The starting design is a nanobody directed at a GIY-YIG domain-containing protein from Pseudomonadota.

Target: MLNSFQHPPRQQRRPHGSFVKGVTMPKQPCVYILASQPMGTLYIGVTAHLLERIYQHRRGEIPGFTQLHKVHRLVRYEFFATMHEAIAREKQLKRWHRQWKINLIESDNPHWTDLAVALGLEPLASRAPHGGS

Starting nanobody: EVQLQASGGGFVQPGGSLRLSCAASGSTFSRYLMGWFRQAPGKEREFVSAIFPGGSGYSYYADSVKGRFTISRDNSKNTVYLQMNSLRAEDTATYYCAPFRLGRPVTTYRYWGQGTQVTVSS

Predicted structure:
């Protein structure tokens, strides 16, 4: 079931453009937390392919809550050996009190930095006149 | 400002091994998804491997090196490594390290450090 969460409606584009050829992407069970801004609206998701999933969120390709509320900043991610473990963690985190989720985010990311940028994605809303080369 | 220093290249016979190192200067380098790339004479620079930050060890490999190369990371030394085993003549290239950039072709990356030459001679 979770393996089908990747709905690649745009088969003409590779999930991450044409920067890499000849790479088979292994499953990487992962729970991630998105925020609209520091201390803002939170979203918890699970995926087998973190980079592809965050790319899709930031492009607005995943309908629903994160698109409607612009919850796109990656503030935490956790890898697991199996999807079952990742799903269990996702369910656990979704039941947590909001302050506990905030404490978790701030334990490793006290400034709510967008972790996706260091993973190679373009900064959100960063198209200032001299952003990008 | 991040400066990248790749080292550990050399001359090796087919079937041999080398370990490349990429040391970074700068306070936040350890949080980057880091990659190894290579360029043979007359060819475009191509992706070799990448590793996630942190202790997870999750990594990507080009299909041509999978099973022979192992990427690793030492956060205490701000260094990324590439262990290259079972080297072949077609692995001959200058090897570079750089932050991985999603959605950009490798040919458009701009900020390359010095590379290290790997020569596998039969």
């Amino acid at each position: 079931m979770l393996n089908s969460f990747q709905h690649p409606p745009r088969q003409q584009r590779r999930p991450h453009g044409s920067f890499v050829k000849g790479v088979t992407m292994p499953k990487q069970p992962c729970v991630y937390i998105l925020a609209s801004q520091p201390m803002g609206t939170l979203y918890i998701g699970v995926t087998a392919h973190l980079l592809e999933r965050i790319y899709q969120h930031r492009r607005g390709e995943i309908p629903g809550f994160t698109q409607l509320h612009k919850v796109h900043r990656l503030v935490r991610y956790e890898f697991f050996a199996t999807m079952h473990e990742a799903i269990a963690r996702e369910k656990q985190l979704k039941r947590w009190h909001r302050q506990w989720k905030i404490n978790l985010i701030e334990s490793d990311n006290p400034h709510w930095t967008d972790l996706a940028v260091a993973l190679g994605l373009e900064p959100l809303a960063s198209r200032a006149p001299h952003g990008g080369s | 400002e991040v400066q990248l220093q790749a080292s550990g290249g050399g001359f090796v016979q087919p079937g041999g091994s080398l370990r490349l190192s990429c040391a970074a200067s700068g306070s936040t380098f350890s949080r980057y998804l880091m990659g190894w790339f290579r360029q043979a004479p007359g060819k475009e620079r191509e992706f070799v491997s990448a590793i996630f930050p942190g202790g997870s060890g999750y990594s990507y490999y080009a299909d041509s090196v999978k099973g022979r190369f192992t990427i690793s990371r030492d956060n205490s030394k701000n260094t990324v490594y590439l262990q290259m085993n079972s080297l072949r003549a077609e692995d001959t290239a200058t090897y570079y390290c750089a932050p991985f950039r999603l959605g950009r072709p490798v040919t458009t990356y701009r900020y390359w450090g010095q590379g290290t030459q790997v020569t596998v001679s039969s």

Residues are numbered sequentially along each chain, not by an antibody scheme. The nanobody's CDR1 meets target Ala118 and Leu119, CDR2 covers Leu51 and Phe79, and CDR3 reaches Phe19, Tyr55 and the Gly120 to Glu122 loop. Framework residues Phe47, Tyr60 and Asp63 lie along the target's Gly22 to Gln28 stretch. Nothing here is measured in a laboratory: all structures and effects come from a prediction model. Each mutant is compared with the parent sequence, the best design up to that point.

The first mutant combines L102V and G103S in CDR3. Leu102 rests against target Phe19, Leu51, Tyr55 and Leu121, while Gly103 makes a backbone hydrogen bond to target His16. Predicted affinity is essentially unchanged, and the parent stays. Valine trades Tyr55 for Val20 and Gly120, and serine only grazes the target, so contacts seem to be rearranged without net gain.

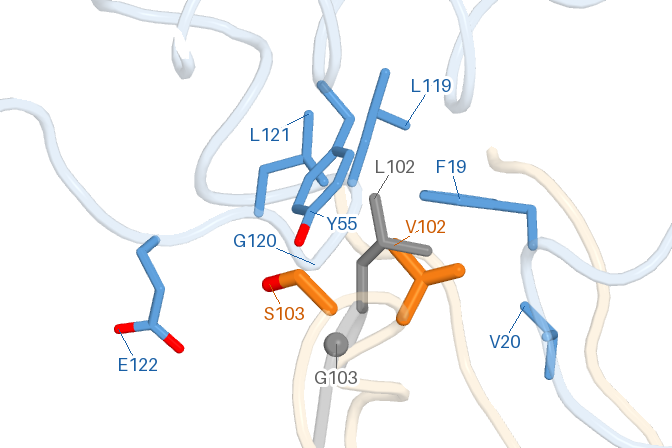
L102V and G103S near target Phe19, Tyr55 and Leu121, with old side chains gray, new ones orange and target residues blue. In every panel, a dashed line is a polar contact in that particular model; the text goes by what most predictions agree on, which may be fewer bonds.

Y58M and R110Y come next. Tyr58 lies on target Gln28 and Phe79 and hydrogen-bonds to the Phe80 backbone; Arg110 has no lasting contact. The pair is expected to make little difference and is not kept. Methionine preserves the packing without the hydrogen bond, which suggests that bond is dispensable. Tyr110 also stays off the target.

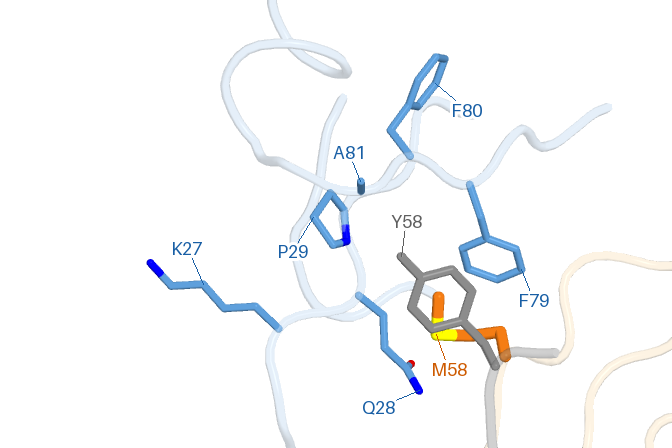
Y58M beside target Gln28, Phe79 and Phe80.

P53V replaces the CDR2 proline that sits against target Leu119. This mutant is expected to be a much weaker binder. The model cannot place it with confidence. Since valine is also small and nonpolar, the loss may reflect the backbone restraint that proline supplies.

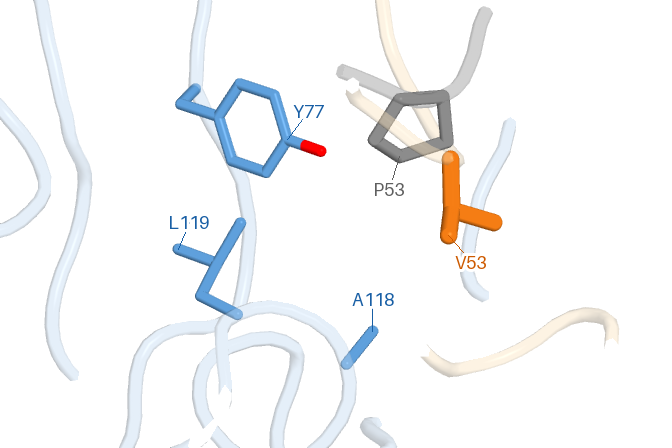
P53V with target Tyr77, Ala118 and Leu119.

P53F alters the same Leu119 contact, while R104V removes a salt bridge to target Glu122. Predicted affinity falls sharply, and no reliable pose emerges. Losing the proline could be enough to explain this, so the cost of R104V is unknown.

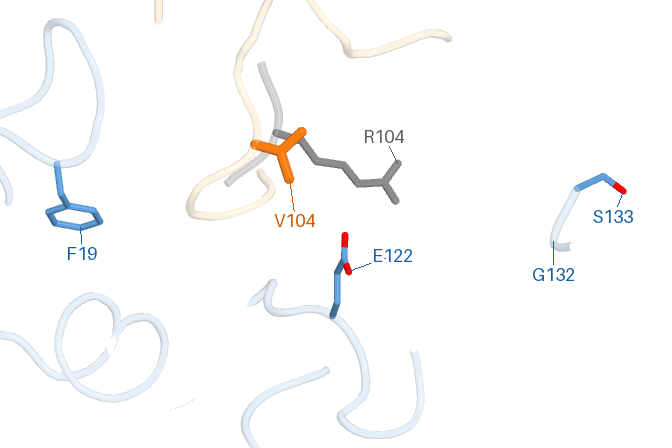
R104V near target Phe19 and Glu122.

Another mutant pairs R31Y with F52Y. Arg31 brushes target Ala118, and Phe52 nestles among target Leu51, Phe79 and Leu119. Together the mutations are predicted to weaken binding greatly. The binding geometry becomes uncertain, leaving no contacts from which to apportion blame.

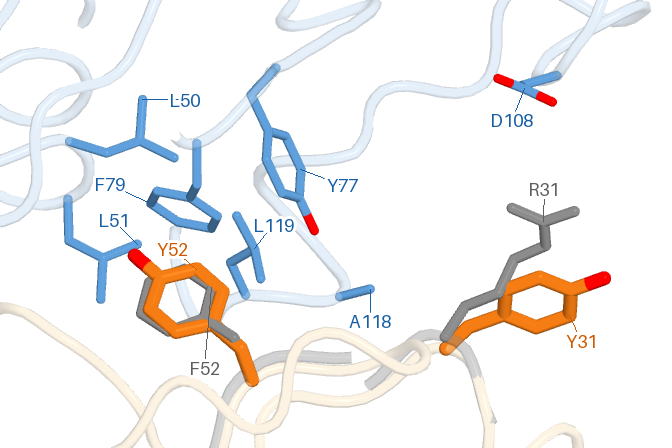
F52Y and R31Y with target Leu51, Phe79, Ala118 and Leu119.

Y58V and L102P shorten the tyrosine on target Gln28 and Phe79 and the leucine whose backbone bonds to target Gly120. The result is expected to be a stronger binder and becomes the parent sequence. Val58 keeps both packing partners. Pro102 touches target Phe19, Leu51 and Gly120 but, lacking an amide hydrogen, gives up the Gly120 bond. Binder Phe52 gains target Tyr77, and Arg101 gains Gly120, although Tyr60 loses Gln28. Proline may stiffen CDR3 in a useful shape, but neither mutation is tested alone.

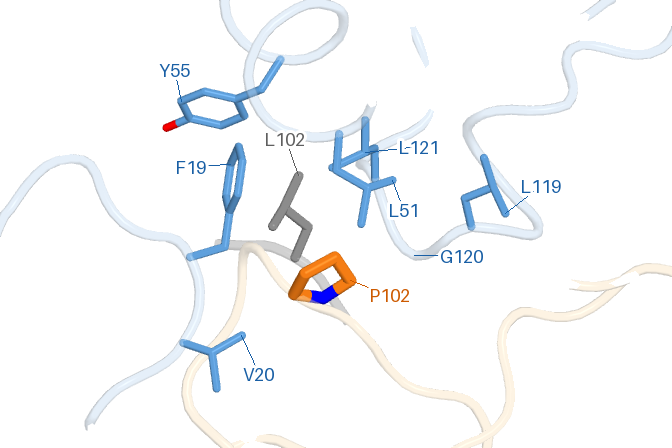
L102P among target Phe19, Leu51, Tyr55 and Gly120.

On this new parent, Y32R changes a tyrosine resting on target Ala118, and G54D changes a glycine with no regular partner. No real effect on affinity is predicted, and neither is retained. Arg32 only skims Ala118, while Asp54 reaches target Tyr77 and Phe79, aromatic neighbors that probably offer a carboxylate little.

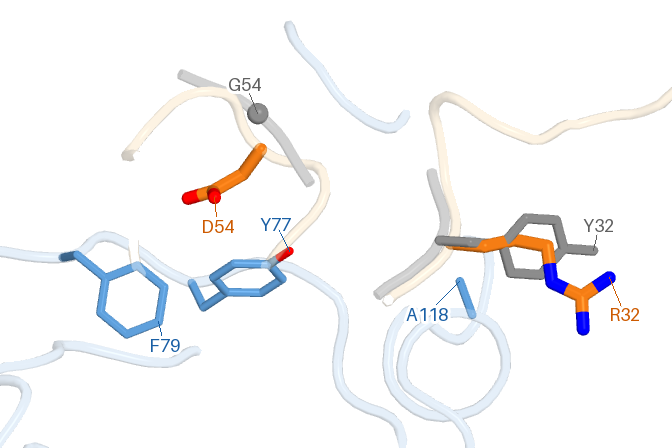
G54D and Y32R with target Tyr77, Phe79 and Ala118.

P53L puts leucine in place of the proline on target Leu119. This is expected to hurt severely. Again there is no trustworthy pose, reinforcing the idea that hydrophobicity cannot substitute for proline's shape.

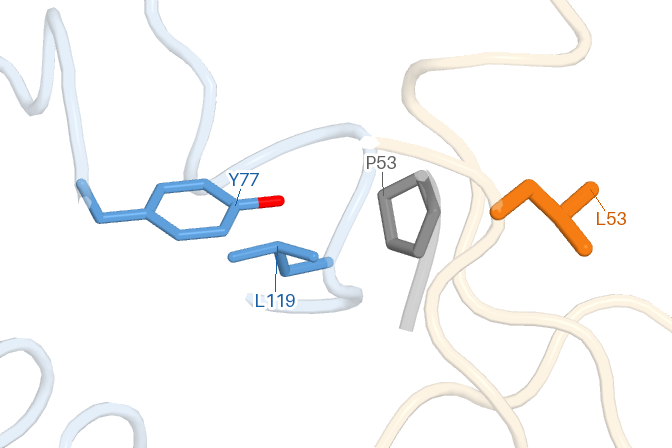
P53L overlaid on the parent's pose, near target Tyr77 and Leu119.

F52M and P53T change adjacent residues: Phe52, now surrounded by target Leu50, Leu51, Tyr77, Phe79 and Leu119, and the proline beside it. A large drop in predicted affinity follows. The complex is too uncertain to interpret, as with the other Pro53 replacements, so methionine cannot be judged separately.

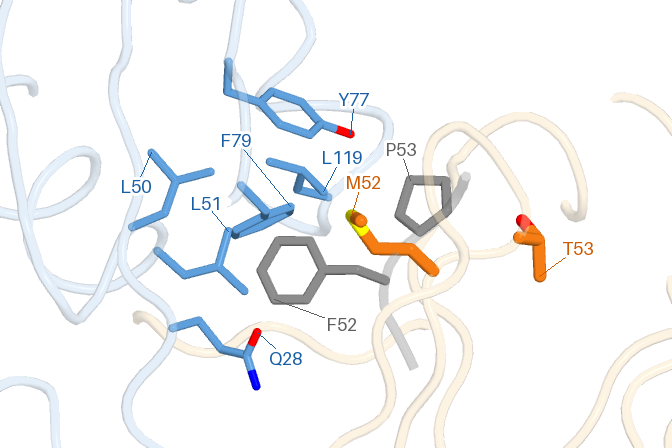
F52M and P53T with target Leu50, Leu51, Tyr77, Phe79 and Leu119.

In CDR3, P102T replaces the proline on target Phe19, Leu51 and Gly120, and R104W replaces the arginine paired with Glu122. The combination is expected to reduce affinity. The nanobody shifts, Thr102 hydrogen-bonds to the target backbone at Leu119 and Gly120, and Trp104 leans on target Pro8 and Glu122. These gains apparently do not repay the loss of rigidity, charge pairing or both.

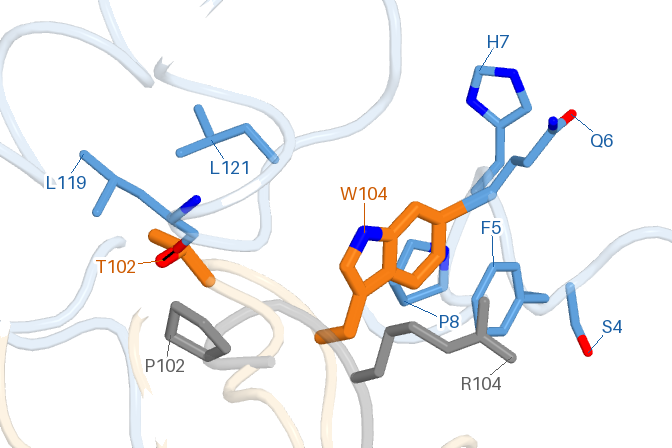
P102T and R104W with target Pro8, Leu119 and Leu121.

Y32R is then tried alone, removing the ring that lies on target Ala118. Predicted affinity holds level, and the parent stands. Arginine makes only glancing contact, so this ring seems to contribute little.

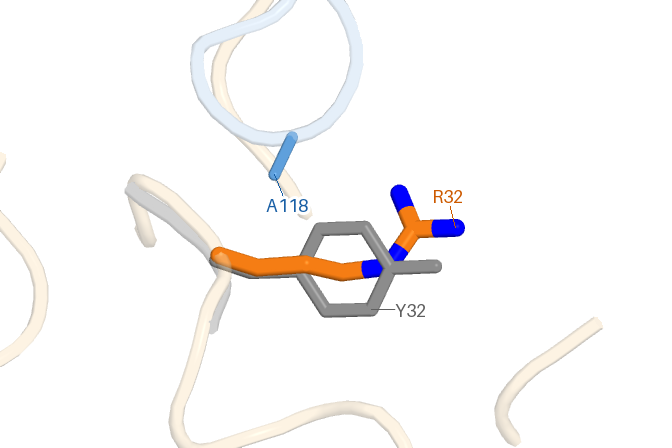
Y32R beside target Ala118.

Y32V shrinks that same residue, while F52W enlarges the ring in the hydrophobic patch around target Leu51 and Phe79. The mutant is predicted to bind far more weakly. Val32 scarcely reaches Ala118, Trp52 loses Leu51, and binder Leu33 loses its backbone bond to Ala118. Given the tolerance at position 32, an oversized tryptophan is the likelier cause, though it is not isolated.

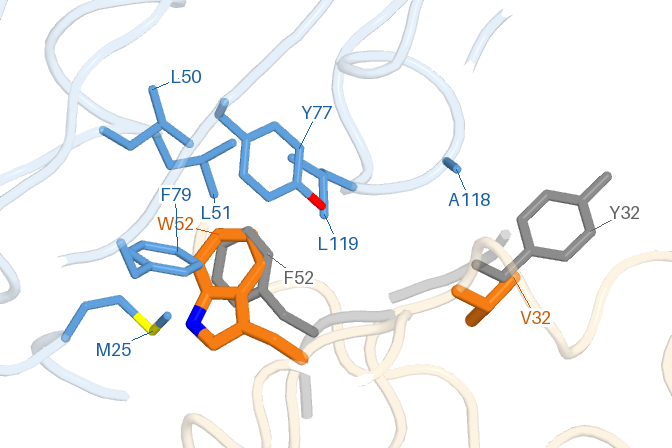
F52W and Y32V with target Leu51, Tyr77, Phe79 and Ala118.

S59R and R104S exchange a serine that grazes target Pro26 and the arginine bridging to Glu122. They are predicted to weaken binding. Arg59 gains no real contact and Ser104 lets go of the target, making the missing salt bridge the simplest explanation.

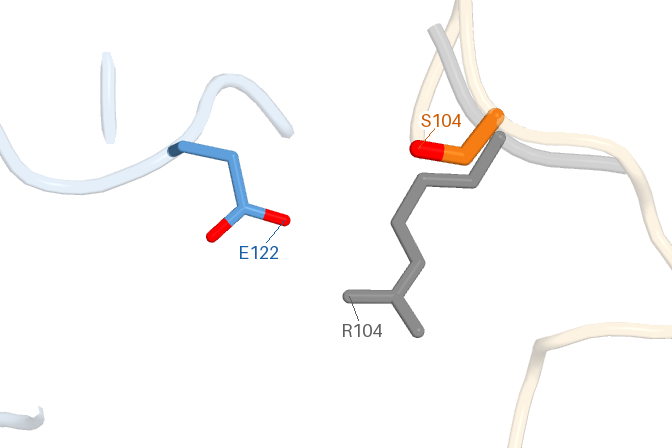
R104S next to target Glu122.

G103F adds a side chain where glycine now only brushes target Phe19. Predicted affinity increases greatly, and this mutant becomes the parent sequence. The ring settles against target Gly17, Ser18, Phe19, Leu51, Glu52, Tyr55 and Leu121, and binder Tyr60 gains Phe19 and recovers its hydrogen bond to Gln28. Phenylalanine appears to fill a largely nonpolar hollow that glycine leaves empty and the earlier serine hardly enters.

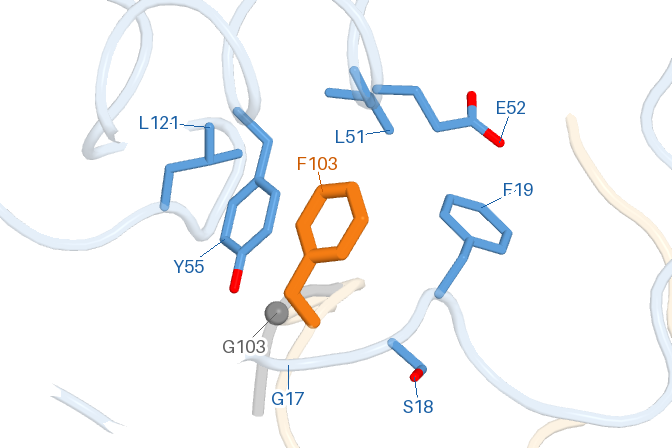
G103F among target Ser18, Phe19, Leu51, Glu52, Tyr55 and Leu121.

Y32H and F52Y revisit the residue on target Ala118 and the ring in the Leu51 and Phe79 patch. They are expected neither to help nor to hurt, and are not adopted. His32 keeps Ala118, and Tyr52 keeps its neighbors except Leu50. Tyrosine therefore fits here, so the earlier loss with F52Y may stem from R31Y or from the different parent.

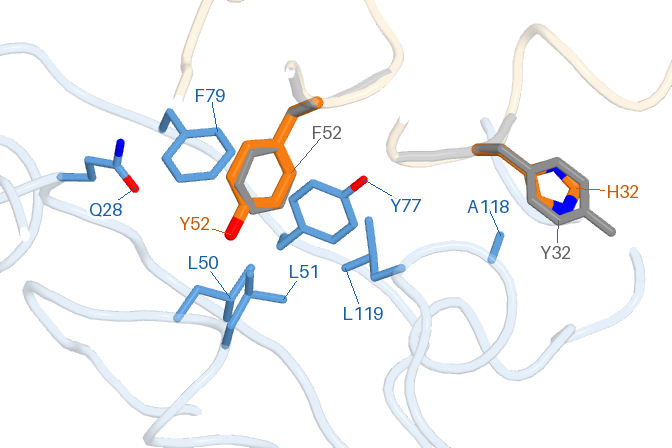
F52Y and Y32H with target Leu50, Leu51, Phe79 and Ala118.

F100I and F103M remove two CDR3 rings, one on target Phe19 and Val20, the other between target Phe19, Tyr55 and Leu121. The expected result is a far weaker binder. Ile100 loses Val20, and Met103 loses Gly17, Phe19 and Leu121 despite a new backbone bond to Ser18. Broad aromatic faces probably cover this surface better, although each mutation's share is unresolved.

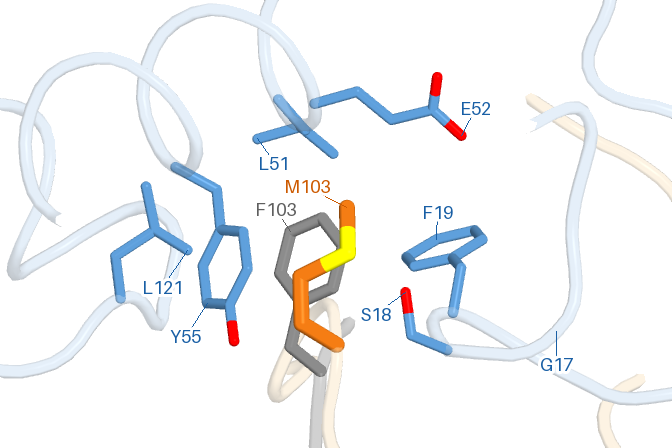
F103M with target Ser18, Phe19, Tyr55 and Leu121.

R31I replaces an arginine in faint contact with target Thr113 and Ala118. Predicted binding stays much the same, so the parent is kept. Isoleucine does settle on Ala118, but packing at this edge seems to count for little.

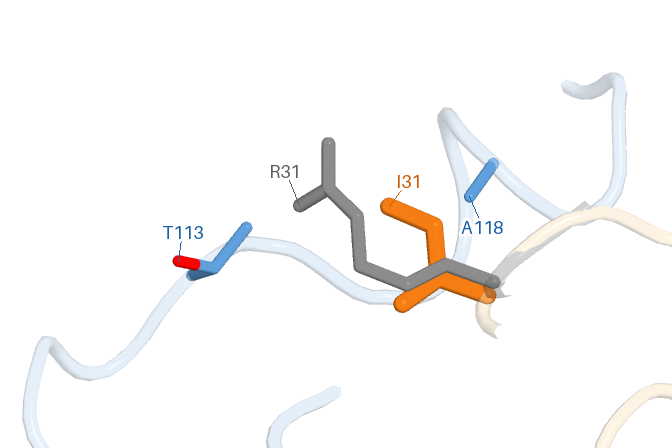
R31I near target Thr113 and Ala118.

L33W enlarges a leucine that touches target Leu51 and Leu119 and bonds through its backbone to Ala118. The mutation is expected to reduce affinity drastically. Tryptophan keeps those contacts and adds target Met25, but the nanobody moves: Phe52 loses target Tyr77, Val58 loses Phe79, and Ser59 loses its backbone bond to Gln28. The extra bulk probably pries CDR2 out of position.

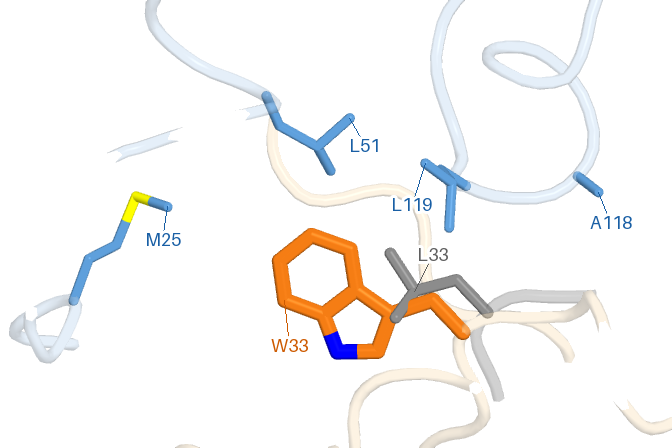
L33W with target Met25, Leu51, Ala118 and Leu119.

The best design overall carries Y58V, L102P and G103F, and is expected to be a much stronger binder than the start, with a confidently modelled interface.

Final nanobody: EVQLQASGGGFVQPGGSLRLSCAASGSTFSRYLMGWFRQAPGKEREFVSAIFPGGSGVSYYADSVKGRFTISRDNSKNTVYLQMNSLRAEDTATYYCAPFRPFRPVTTYRYWGQGTQVTVSS

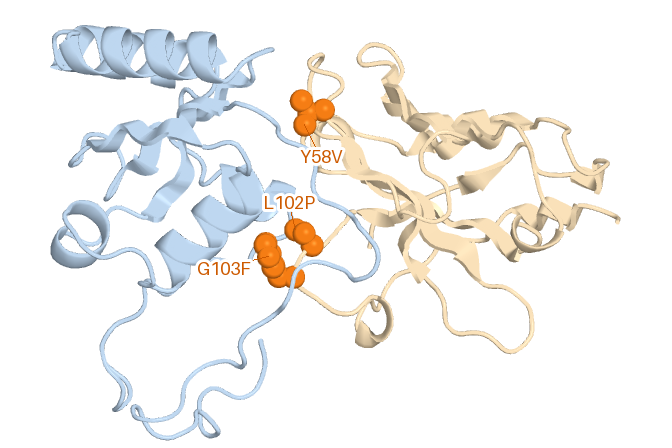
The final complex, with the target pale blue, the nanobody pale orange and side chains that differ from the start as orange spheres.

For this target, the predictions favor closely fitted hydrophobic side chains around its Phe19, Leu51, Phe79 and Leu119. The clearest gain comes from phenylalanine at binder position 103, against target Phe19, Tyr55 and Leu121, with Phe100 and Pro102 alongside. Position 53 calls for proline, position 52 for phenylalanine or, in the final background, tyrosine, and position 33 for the modest bulk of leucine. Arginine at 104 appears worth keeping opposite target Glu122, even with target Arg14 nearby, though it is never changed alone. Binder Tyr60 and Asp63 supply framework contacts whose importance is untested, while positions 32 and 58 accept varied side chains. The changes to avoid are replacing Pro53, putting tryptophan at 33 or probably 52, and stripping CDR3 of its aromatic rings or its charge at 104.